# Nanobody mutants against a Chloroflexota anti-sigma factor antagonist

The target is an anti-sigma factor antagonist from Chloroflexota.

Target sequence: MELQTKQLNPQAVLIRINGRFDAAVVEQVKRVWIEDETIHFVVADLSETTFIDSIGLATLVSGLKSTRQRGGELILLKPTEPVKVILELTRMNMVFKMAATLDEVEALTKAS

Starting nanobody, numbered sequentially: EVQLVESGGGLVQAGGSLRLSCVASGITISNSIMAWYRQPPGNERDWVATILGDFAIYADSVKGRFTVSRDNAKNTLYLQMNSLEPEDTATYYCWDLMNNIWGQGTLVTVSS

Co-folded model of the target and the binder:
Amino acid sequence: MELQTKQLNPQAVLIRINGRFDAAVVEQVKRVWIEDETIHFVVADLSETTFIDSIGLATLVSGLKSTRQRGGELILLKPTEPVKVILELTRMNMVFKMAATLDEVEALTKAS
Amino acid sequence: EVQLVESGGGLVQAGGSLRLSCVASGITISNSIMAWYRQPPGNERDWVATILGDFAIYADSVKGRFTVSRDNAKNTLYLQMNSLEPEDTATYYCWDLMNNIWGQGTLVTVSS
């Protein structure tokens, strides 16, 4: 389990979750938007995420609610095939904005 | 062993209401991502709703009329169906994503 963060701009942070997105990383992920109210955009980079469970999904929903309340968005970047299947089967893919490239992410995080 | 058992189906006139139950055993539903699906006669299973914690999403065709909820003390998932229409006629199934377990289904028939 590894989590990396990168400030994209003053209001946007990218979070990369390597491996399993489950209870082991949830508190670190939540801290990004809970402890800093200036963060309006969160990019969840799932390009190295091998699995996500209901706790991981609930965390992403919590972040989506927080960012939208601040006029921003939570964006999923490059979900792996196992993660895409989970999103599609639960129809949670209808809830999140998705991006395939960093260029898409930059466009989405500048729009507000 | 994980088992899901639906109940509460029956015959109801258009405009009426029904509440379906899905009792789970072998799992604790409070930590699960759960869904309701329905299969109209002669058709494929259609997604109805997904619940994750307190977060729920609904198919457009049932939004505003159906509500999913759970009672963690009874380990039971509910589907409250109001303003029923004949096209809601189907066998309703609950589904546990993480274990990929379906219930046996409960038939709902809506007559005009």

All structures and binding effects here are computed rather than measured.

## 1. I57V + M98G

In the starting baseline, binder Ile57 in CDR2 rests against target Arg91, Met92 and Val95, while binder Met98 in CDR3 touches target Asp53. The double mutant is predicted to bind worse and is dropped. Val57 reaches only target Val95, and Gly98 has no stable partner, although binder Ile33 picks up target Leu57. Both mutations shrink a side chain, so lost packing is the likely cause.

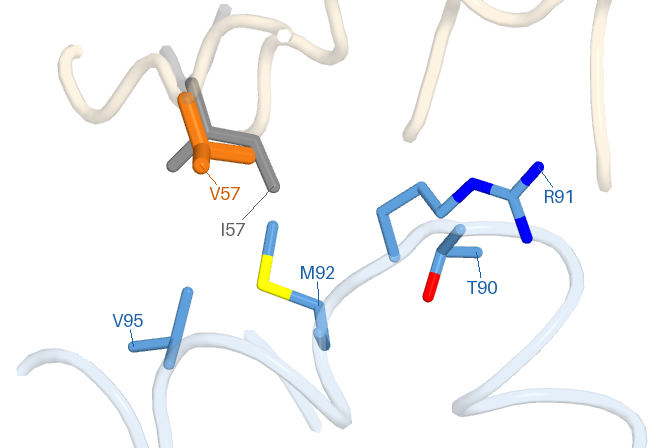
I57V with target Thr90, Arg91, Met92 and Val95, showing the old side chain in gray, the new one in orange and target residues in blue. The close-ups each come from a single predicted structure, whose polar contacts are dashed; the discussion ignores those that don't recur across predictions.

## 2. T50I + L97V

Binder Thr50 in CDR2 lies against target Thr90 and hydrogen-bonds to its backbone, while binder Leu97 in CDR3 covers target Ile86 and Thr90. In short, predicted binding is far worse, and the baseline stays. The mutant cannot be placed reliably on the target. Isoleucine lacks threonine's hydroxyl and valine has less reach than leucine, so either mutation could be responsible.

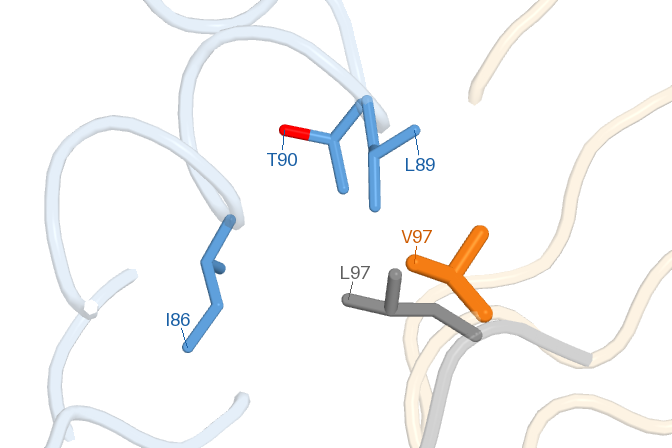
L97V overlaid on the baseline pose, with target Ile86, Leu89 and Thr90.

## 3. F55L

Binder Phe55 in CDR2 sits against target Val61, Lys65, Met92 and Val95. The mutant is expected to bind about as strongly and is not carried forward. Leu55 gives up target Lys65 but keeps the hydrophobic partners, which suggests that this patch needs a nonpolar side chain but not necessarily a ring.

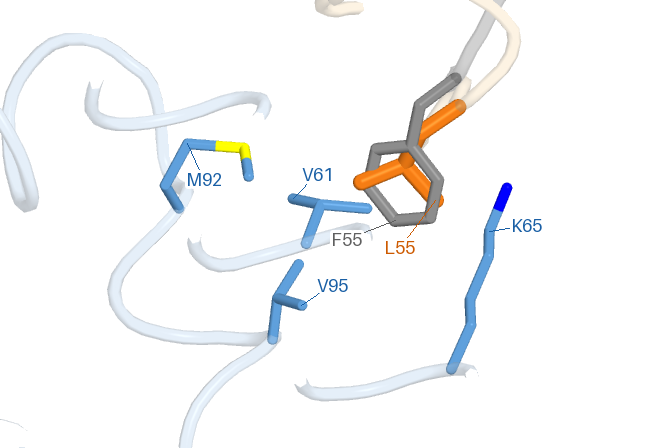
F55L with target Val61, Lys65, Met92 and Val95.

## 4. I57K + L97H

Binder Ile57 contacts target Arg91, Met92 and Val95, and binder Leu97 contacts target Ile86 and Thr90. The prediction for this pair is much weaker binding, so neither mutation is kept. No dependable bound structure emerges. Lysine would bring a positive charge near target Arg91, and histidine a polar ring onto a largely nonpolar surface, and both are plausible costs.

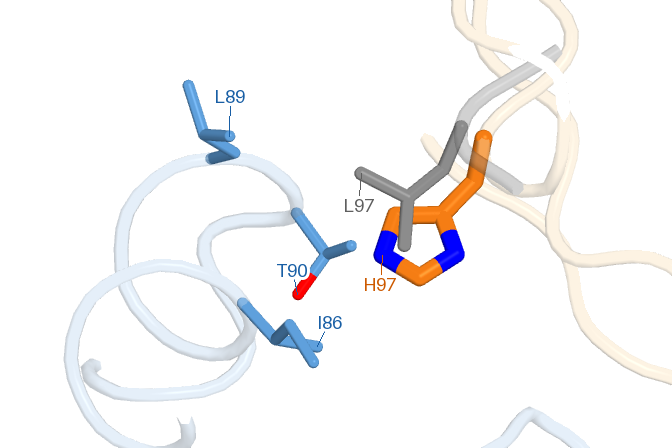
L97H overlaid on the baseline pose, with target Ile86, Leu89 and Thr90.

## 5. G53E + M98F

Binder Gly53 in CDR2 makes no lasting contact, and binder Met98 touches only target Asp53. In a word, predicted binding is better, and this mutant becomes the baseline.

Glu53 meets target Ala58, and Phe98 spreads over target Phe51, Asp53, Ser54, Leu57 and Ile86. Binder Asp54 gains a salt bridge to target Lys65, while binder Tyr37 in the framework loses its hydrogen bond to the backbone of target Leu89. The broader packing and the charge pair may both help, but the gain cannot be assigned to either mutation from this mutant alone.

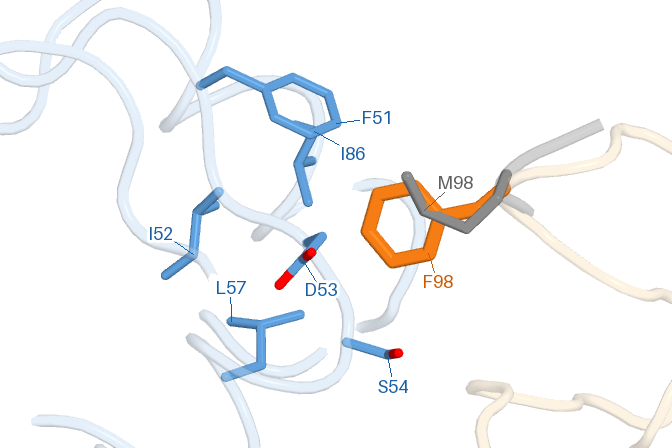
M98F with target Phe51, Ile52, Asp53, Ser54, Leu57 and Ile86.

## 6. D54N

Binder Asp54 in CDR2 now forms the salt bridge with target Lys65. The mutant is expected to bind less strongly, so aspartate stays. Asn54 holds no steady contact with the target. Because asparagine is nearly the same size but neutral, the missing negative charge is the likely reason.

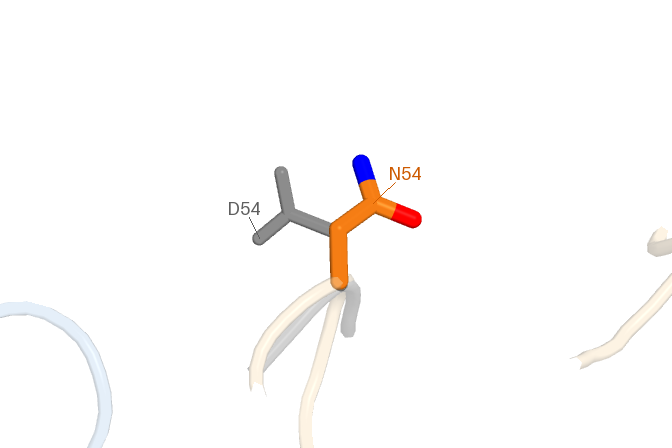
D54N with the baseline binder overlaid on the new pose and no target residue close enough to draw.

## 7. D54M + F98R

Binder Asp54 pairs with target Lys65, and binder Phe98 covers the patch around target Phe51, Leu57 and Ile86. Here the modelled binding is far worse, and the baseline stands. The complex is too uncertain to read contacts from. Methionine cannot form a salt bridge, and arginine probably suits the hydrophobic patch poorly despite target Asp53 nearby.

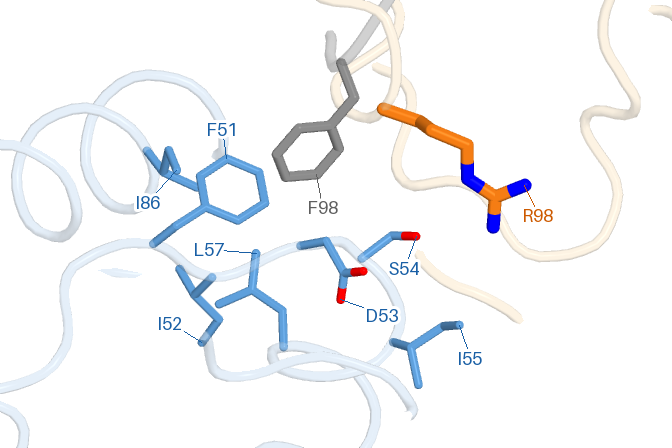
F98R with target Phe51, Ile52, Asp53, Ser54, Ile55, Leu57 and Ile86.

## 8. N31G + F98M

Binder Asn31 in CDR1 hydrogen-bonds through its backbone to target Ser54, and binder Phe98 spans target Phe51, Asp53, Ser54, Leu57 and Ile86. Summed up, the predicted effect is neutral, and the baseline is unchanged.

Gly31 keeps the hydrogen bond, which needs no side chain. Met98 touches only target Asp53, while binder Thr50 and Phe55 gain packing against target Thr90 and Lys65, respectively. Either the ring at 98 contributes less than its contacts suggest, or the other changes compensate.

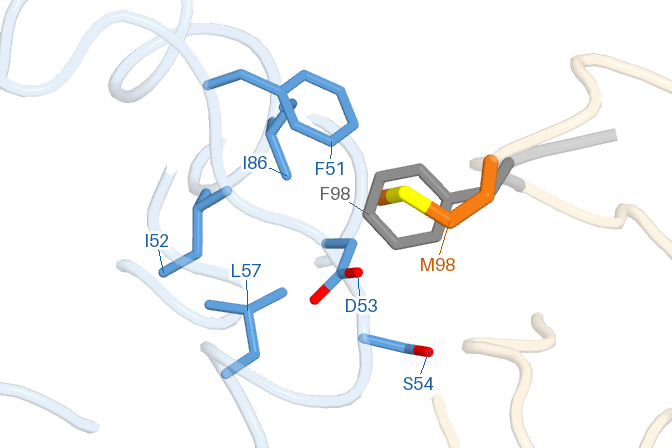
F98M with target Phe51, Ile52, Asp53, Ser54, Leu57 and Ile86.

## 9. N99R

Binder Asn99 in CDR3 has no stable partner on the target. The mutant is expected to bind more strongly and becomes the baseline, adding N99R to G53E + M98F. Arg99 has no stable partner either, and binder Leu52 loses touch with target Ser54. The contacts do not explain the gain.

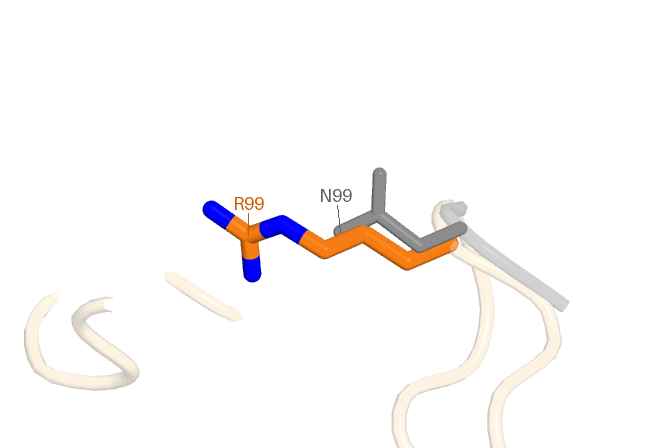
N99R, with no target residue close enough to draw.

## 10. D54E

Binder Asp54 makes its salt bridge to target Lys65. The prediction for this mutant is weaker binding, and it is dropped. Glu54 keeps the charge but forms no persistent contact. Taken with D54N, this suggests that the position depends on both charge and length, with the extra methylene misplacing the carboxylate.

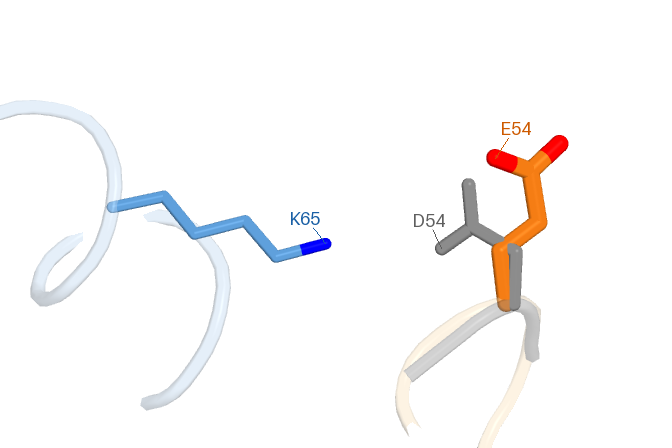
D54E with target Lys65.

## 11. L97I

In the current baseline, binder Leu97 lies against target Leu89 and Thr90. In a word, modelled binding is better, and L97I joins the baseline. Ile97 keeps the same partners, and binder Trp95 regains contact with target Leu89. Branching closer to the backbone may settle CDR3 against this edge of the site while preserving its hydrophobic character.

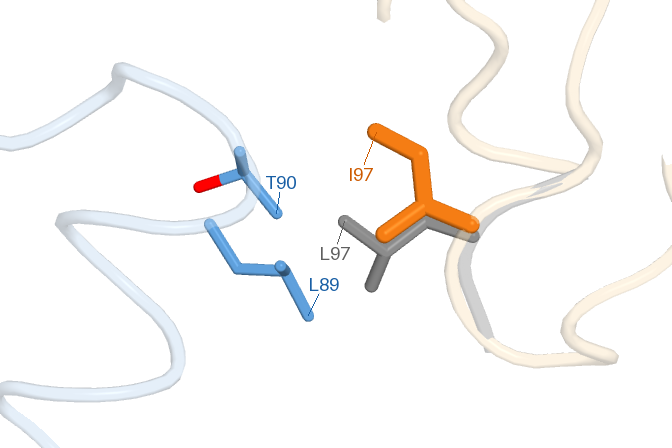
L97I with target Leu89 and Thr90.

## 12. T50H + F98H

Binder Thr50 hydrogen-bonds to the backbone of target Thr90, and binder Phe98 contacts target Asp53, Ser54, Leu57 and Ile86. The mutant is expected to bind far less strongly and is discarded. Its position on the target is unresolved. Histidine may be too bulky to replace threonine at 50, too polar to replace phenylalanine at 98, or both.

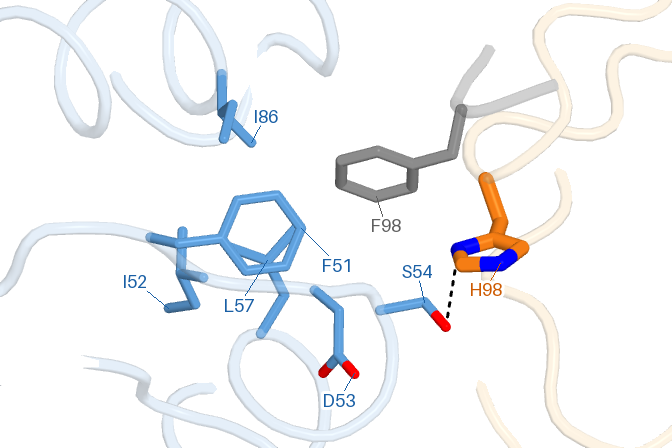
F98H with target Phe51, Ile52, Asp53, Ser54, Leu57 and Ile86.

## 13. W95Y + F98Y

Binder Trp95 in CDR3 leans on target Leu89, and binder Phe98 on target Asp53, Ser54, Leu57 and Ile86. For this pair, computed binding is worse, so the baseline holds.

Tyr95 no longer reaches the target consistently. Tyr98 adds a hydrogen bond to the backbone of target Ile52 but loses target Leu57. The new bond apparently does not repay the lost hydrophobic packing, though the mutations cannot be judged separately.

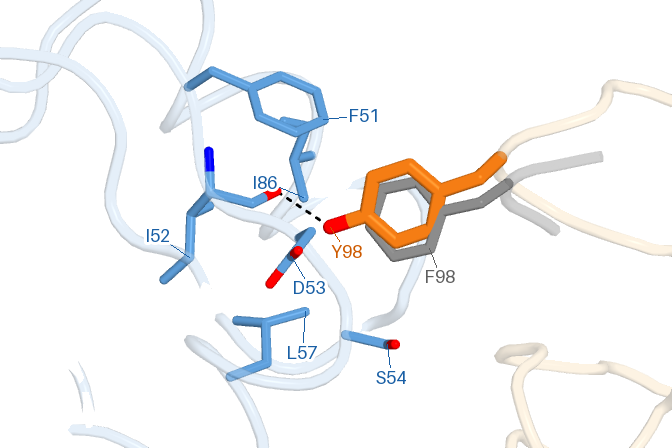
F98Y with target Phe51, Ile52, Asp53, Ser54, Leu57 and Ile86.

## 14. I57Q + F98Y

Binder Ile57 touches target Arg91 and Val95, while binder Phe98 covers target Asp53, Ser54, Leu57 and Ile86. In short, predicted binding is far worse, and both mutations are dropped.

Gln57 keeps those partners and hydrogen-bonds to the backbone of target Thr90 and Arg91. Tyr98 extends to target Phe51 and Ile52, bonding to the latter's backbone. However, binder Thr50 loses its bond to target Thr90, and binder Trp95 leaves target Leu89. Polar groups must shed water to enter an interface, so the new bonds may gain little while displacing useful contacts.

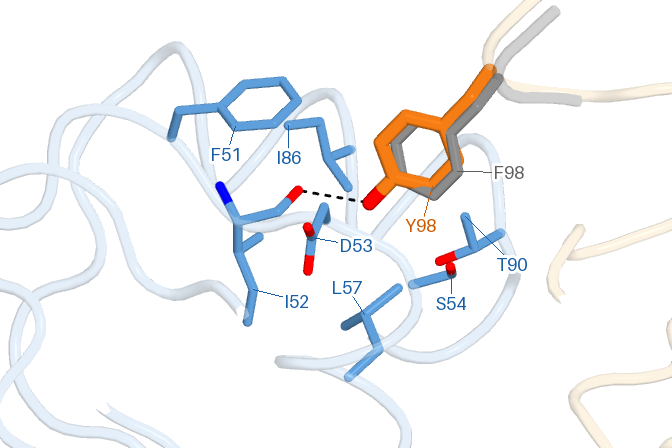
F98Y with target Phe51, Ile52, Asp53, Ser54, Leu57, Ile86 and Thr90.

## 15. L52H

Binder Leu52 in CDR2 nestles among target Leu57, Ala58 and Met92. The mutant is expected to bind much less strongly, so leucine stays. His52 retains only target Met92. Binder Ile33 gains target Leu57, but the hydrogen bonds from binder Asn31 and Thr50 disappear. A polar ring probably fits this nonpolar spot badly and disturbs its neighbours.

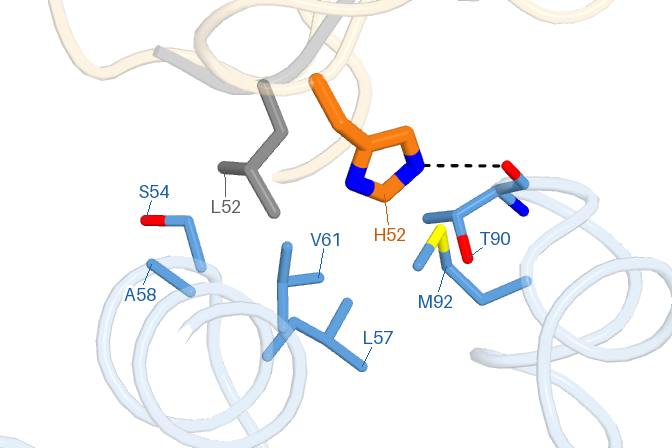
L52H with target Ser54, Leu57, Ala58, Val61, Thr90 and Met92.

## 16. I57E

Binder Ile57 rests on target Arg91 and Val95. The prediction here is far weaker binding, and the baseline remains. Glu57 trades those partners for target Met94 and forms no salt bridge with target Arg91, while binder Phe98 adds target Ile52. The site seems to reward nonpolar packing even with an arginine close by.

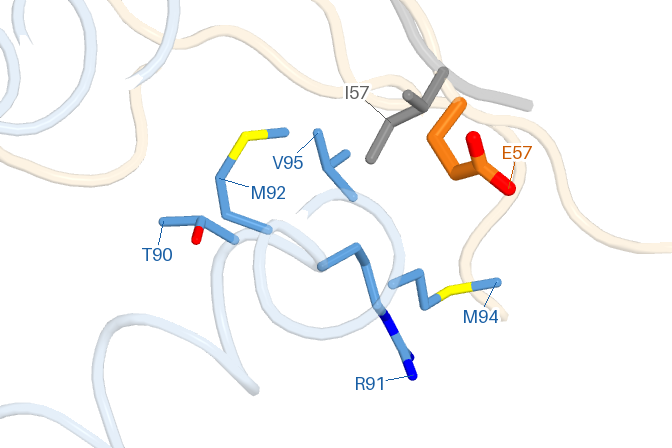
I57E with target Thr90, Arg91, Met92, Met94 and Val95.

## 17. F55W

Binder Phe55 covers target Val61, Met92 and Val95. In a word, predicted binding is worse, and the mutation is not kept. Trp55 holds these partners and adds target Lys65, while binder Ile33 and Phe98 gain target Ser54 and Phe51, respectively. The contacts do not account for the decline, though the larger ring may fit less comfortably.

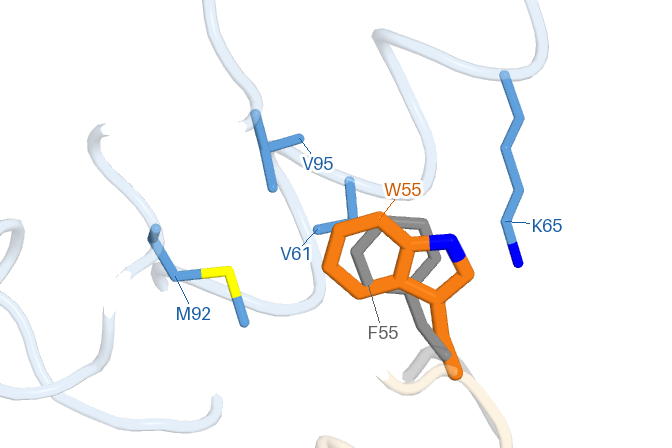
F55W with target Val61, Lys65, Met92 and Val95.

## 18. L52F

Binder Leu52 contacts target Leu57, Ala58 and Met92. The mutant is expected to bind far less strongly and is set aside. Phe52 keeps these partners and reaches target Val61, and binder Ile33 and Phe98 again gain target Ser54 and Phe51. No lost contact explains the result. Together with L52H, it suggests that this spot accommodates leucine's shape better than a rigid ring.

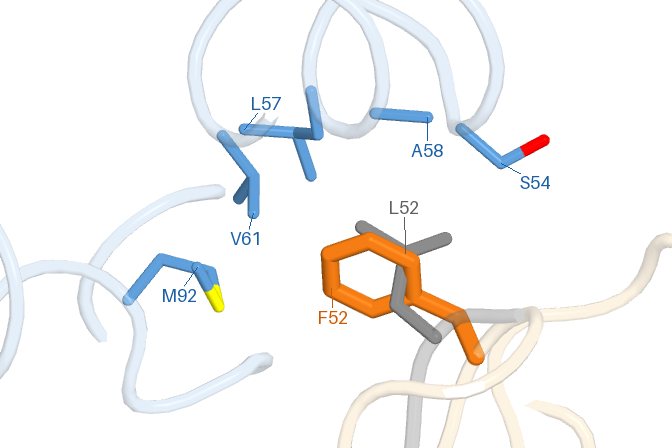
L52F with target Ser54, Leu57, Ala58, Val61 and Met92.

## Final design

The best design carries G53E + L97I + M98F + N99R and is predicted to bind far better than the start, with a confidently modelled interface.

Final sequence: EVQLVESGGGLVQAGGSLRLSCVASGITISNSIMAWYRQPPGNERDWVATILEDFAIYADSVKGRFTVSRDNAKNTLYLQMNSLEPEDTATYYCWDIFRNIWGQGTLVTVSS

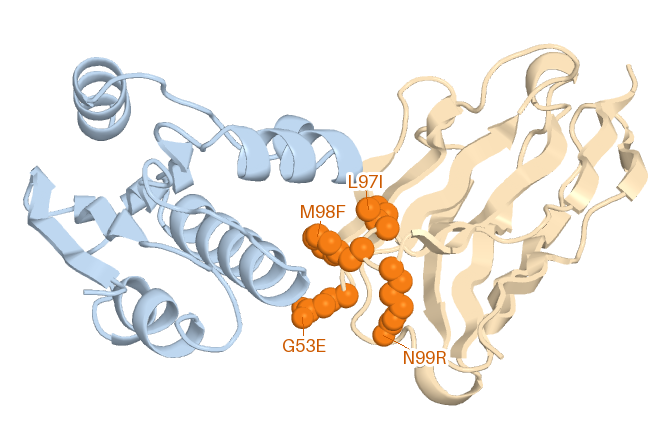
The whole final complex, with the target in pale blue, the binder in pale orange and side chains that differ from the start as orange spheres.

## What the target wants from a binder

The predictions favor closely fitted hydrophobic side chains in CDR2 and CDR3. In CDR2, that means leucine at 52 against target Leu57, Ala58 and Met92, phenylalanine or leucine at 55 against target Val61, Met92 and Val95, and isoleucine at 57 against target Arg91 and Val95. In CDR3, isoleucine is preferred to leucine at 97, joining binder Trp95 at target Leu89. Binder Phe98 covers target Leu57 and Ile86, although methionine does about as well alongside N31G.

Around this core, the favored design keeps polar links from binder Thr50 to target Thr90 and from the backbone of binder Asn31 to target Ser54. Aspartate is preferred at binder position 54, even though its salt bridge is not among the final model's steady contacts. Binder Glu53 is untested on its own, and binder Arg99 helps for no visible reason.

The predictions argue against rings at binder position 52, tryptophan at 55, polar or charged residues at 57, and asparagine or glutamate at 54. Replacing binder Thr50 or Trp95, or placing a polar residue at 98, also looks risky, although that evidence comes only from double mutants.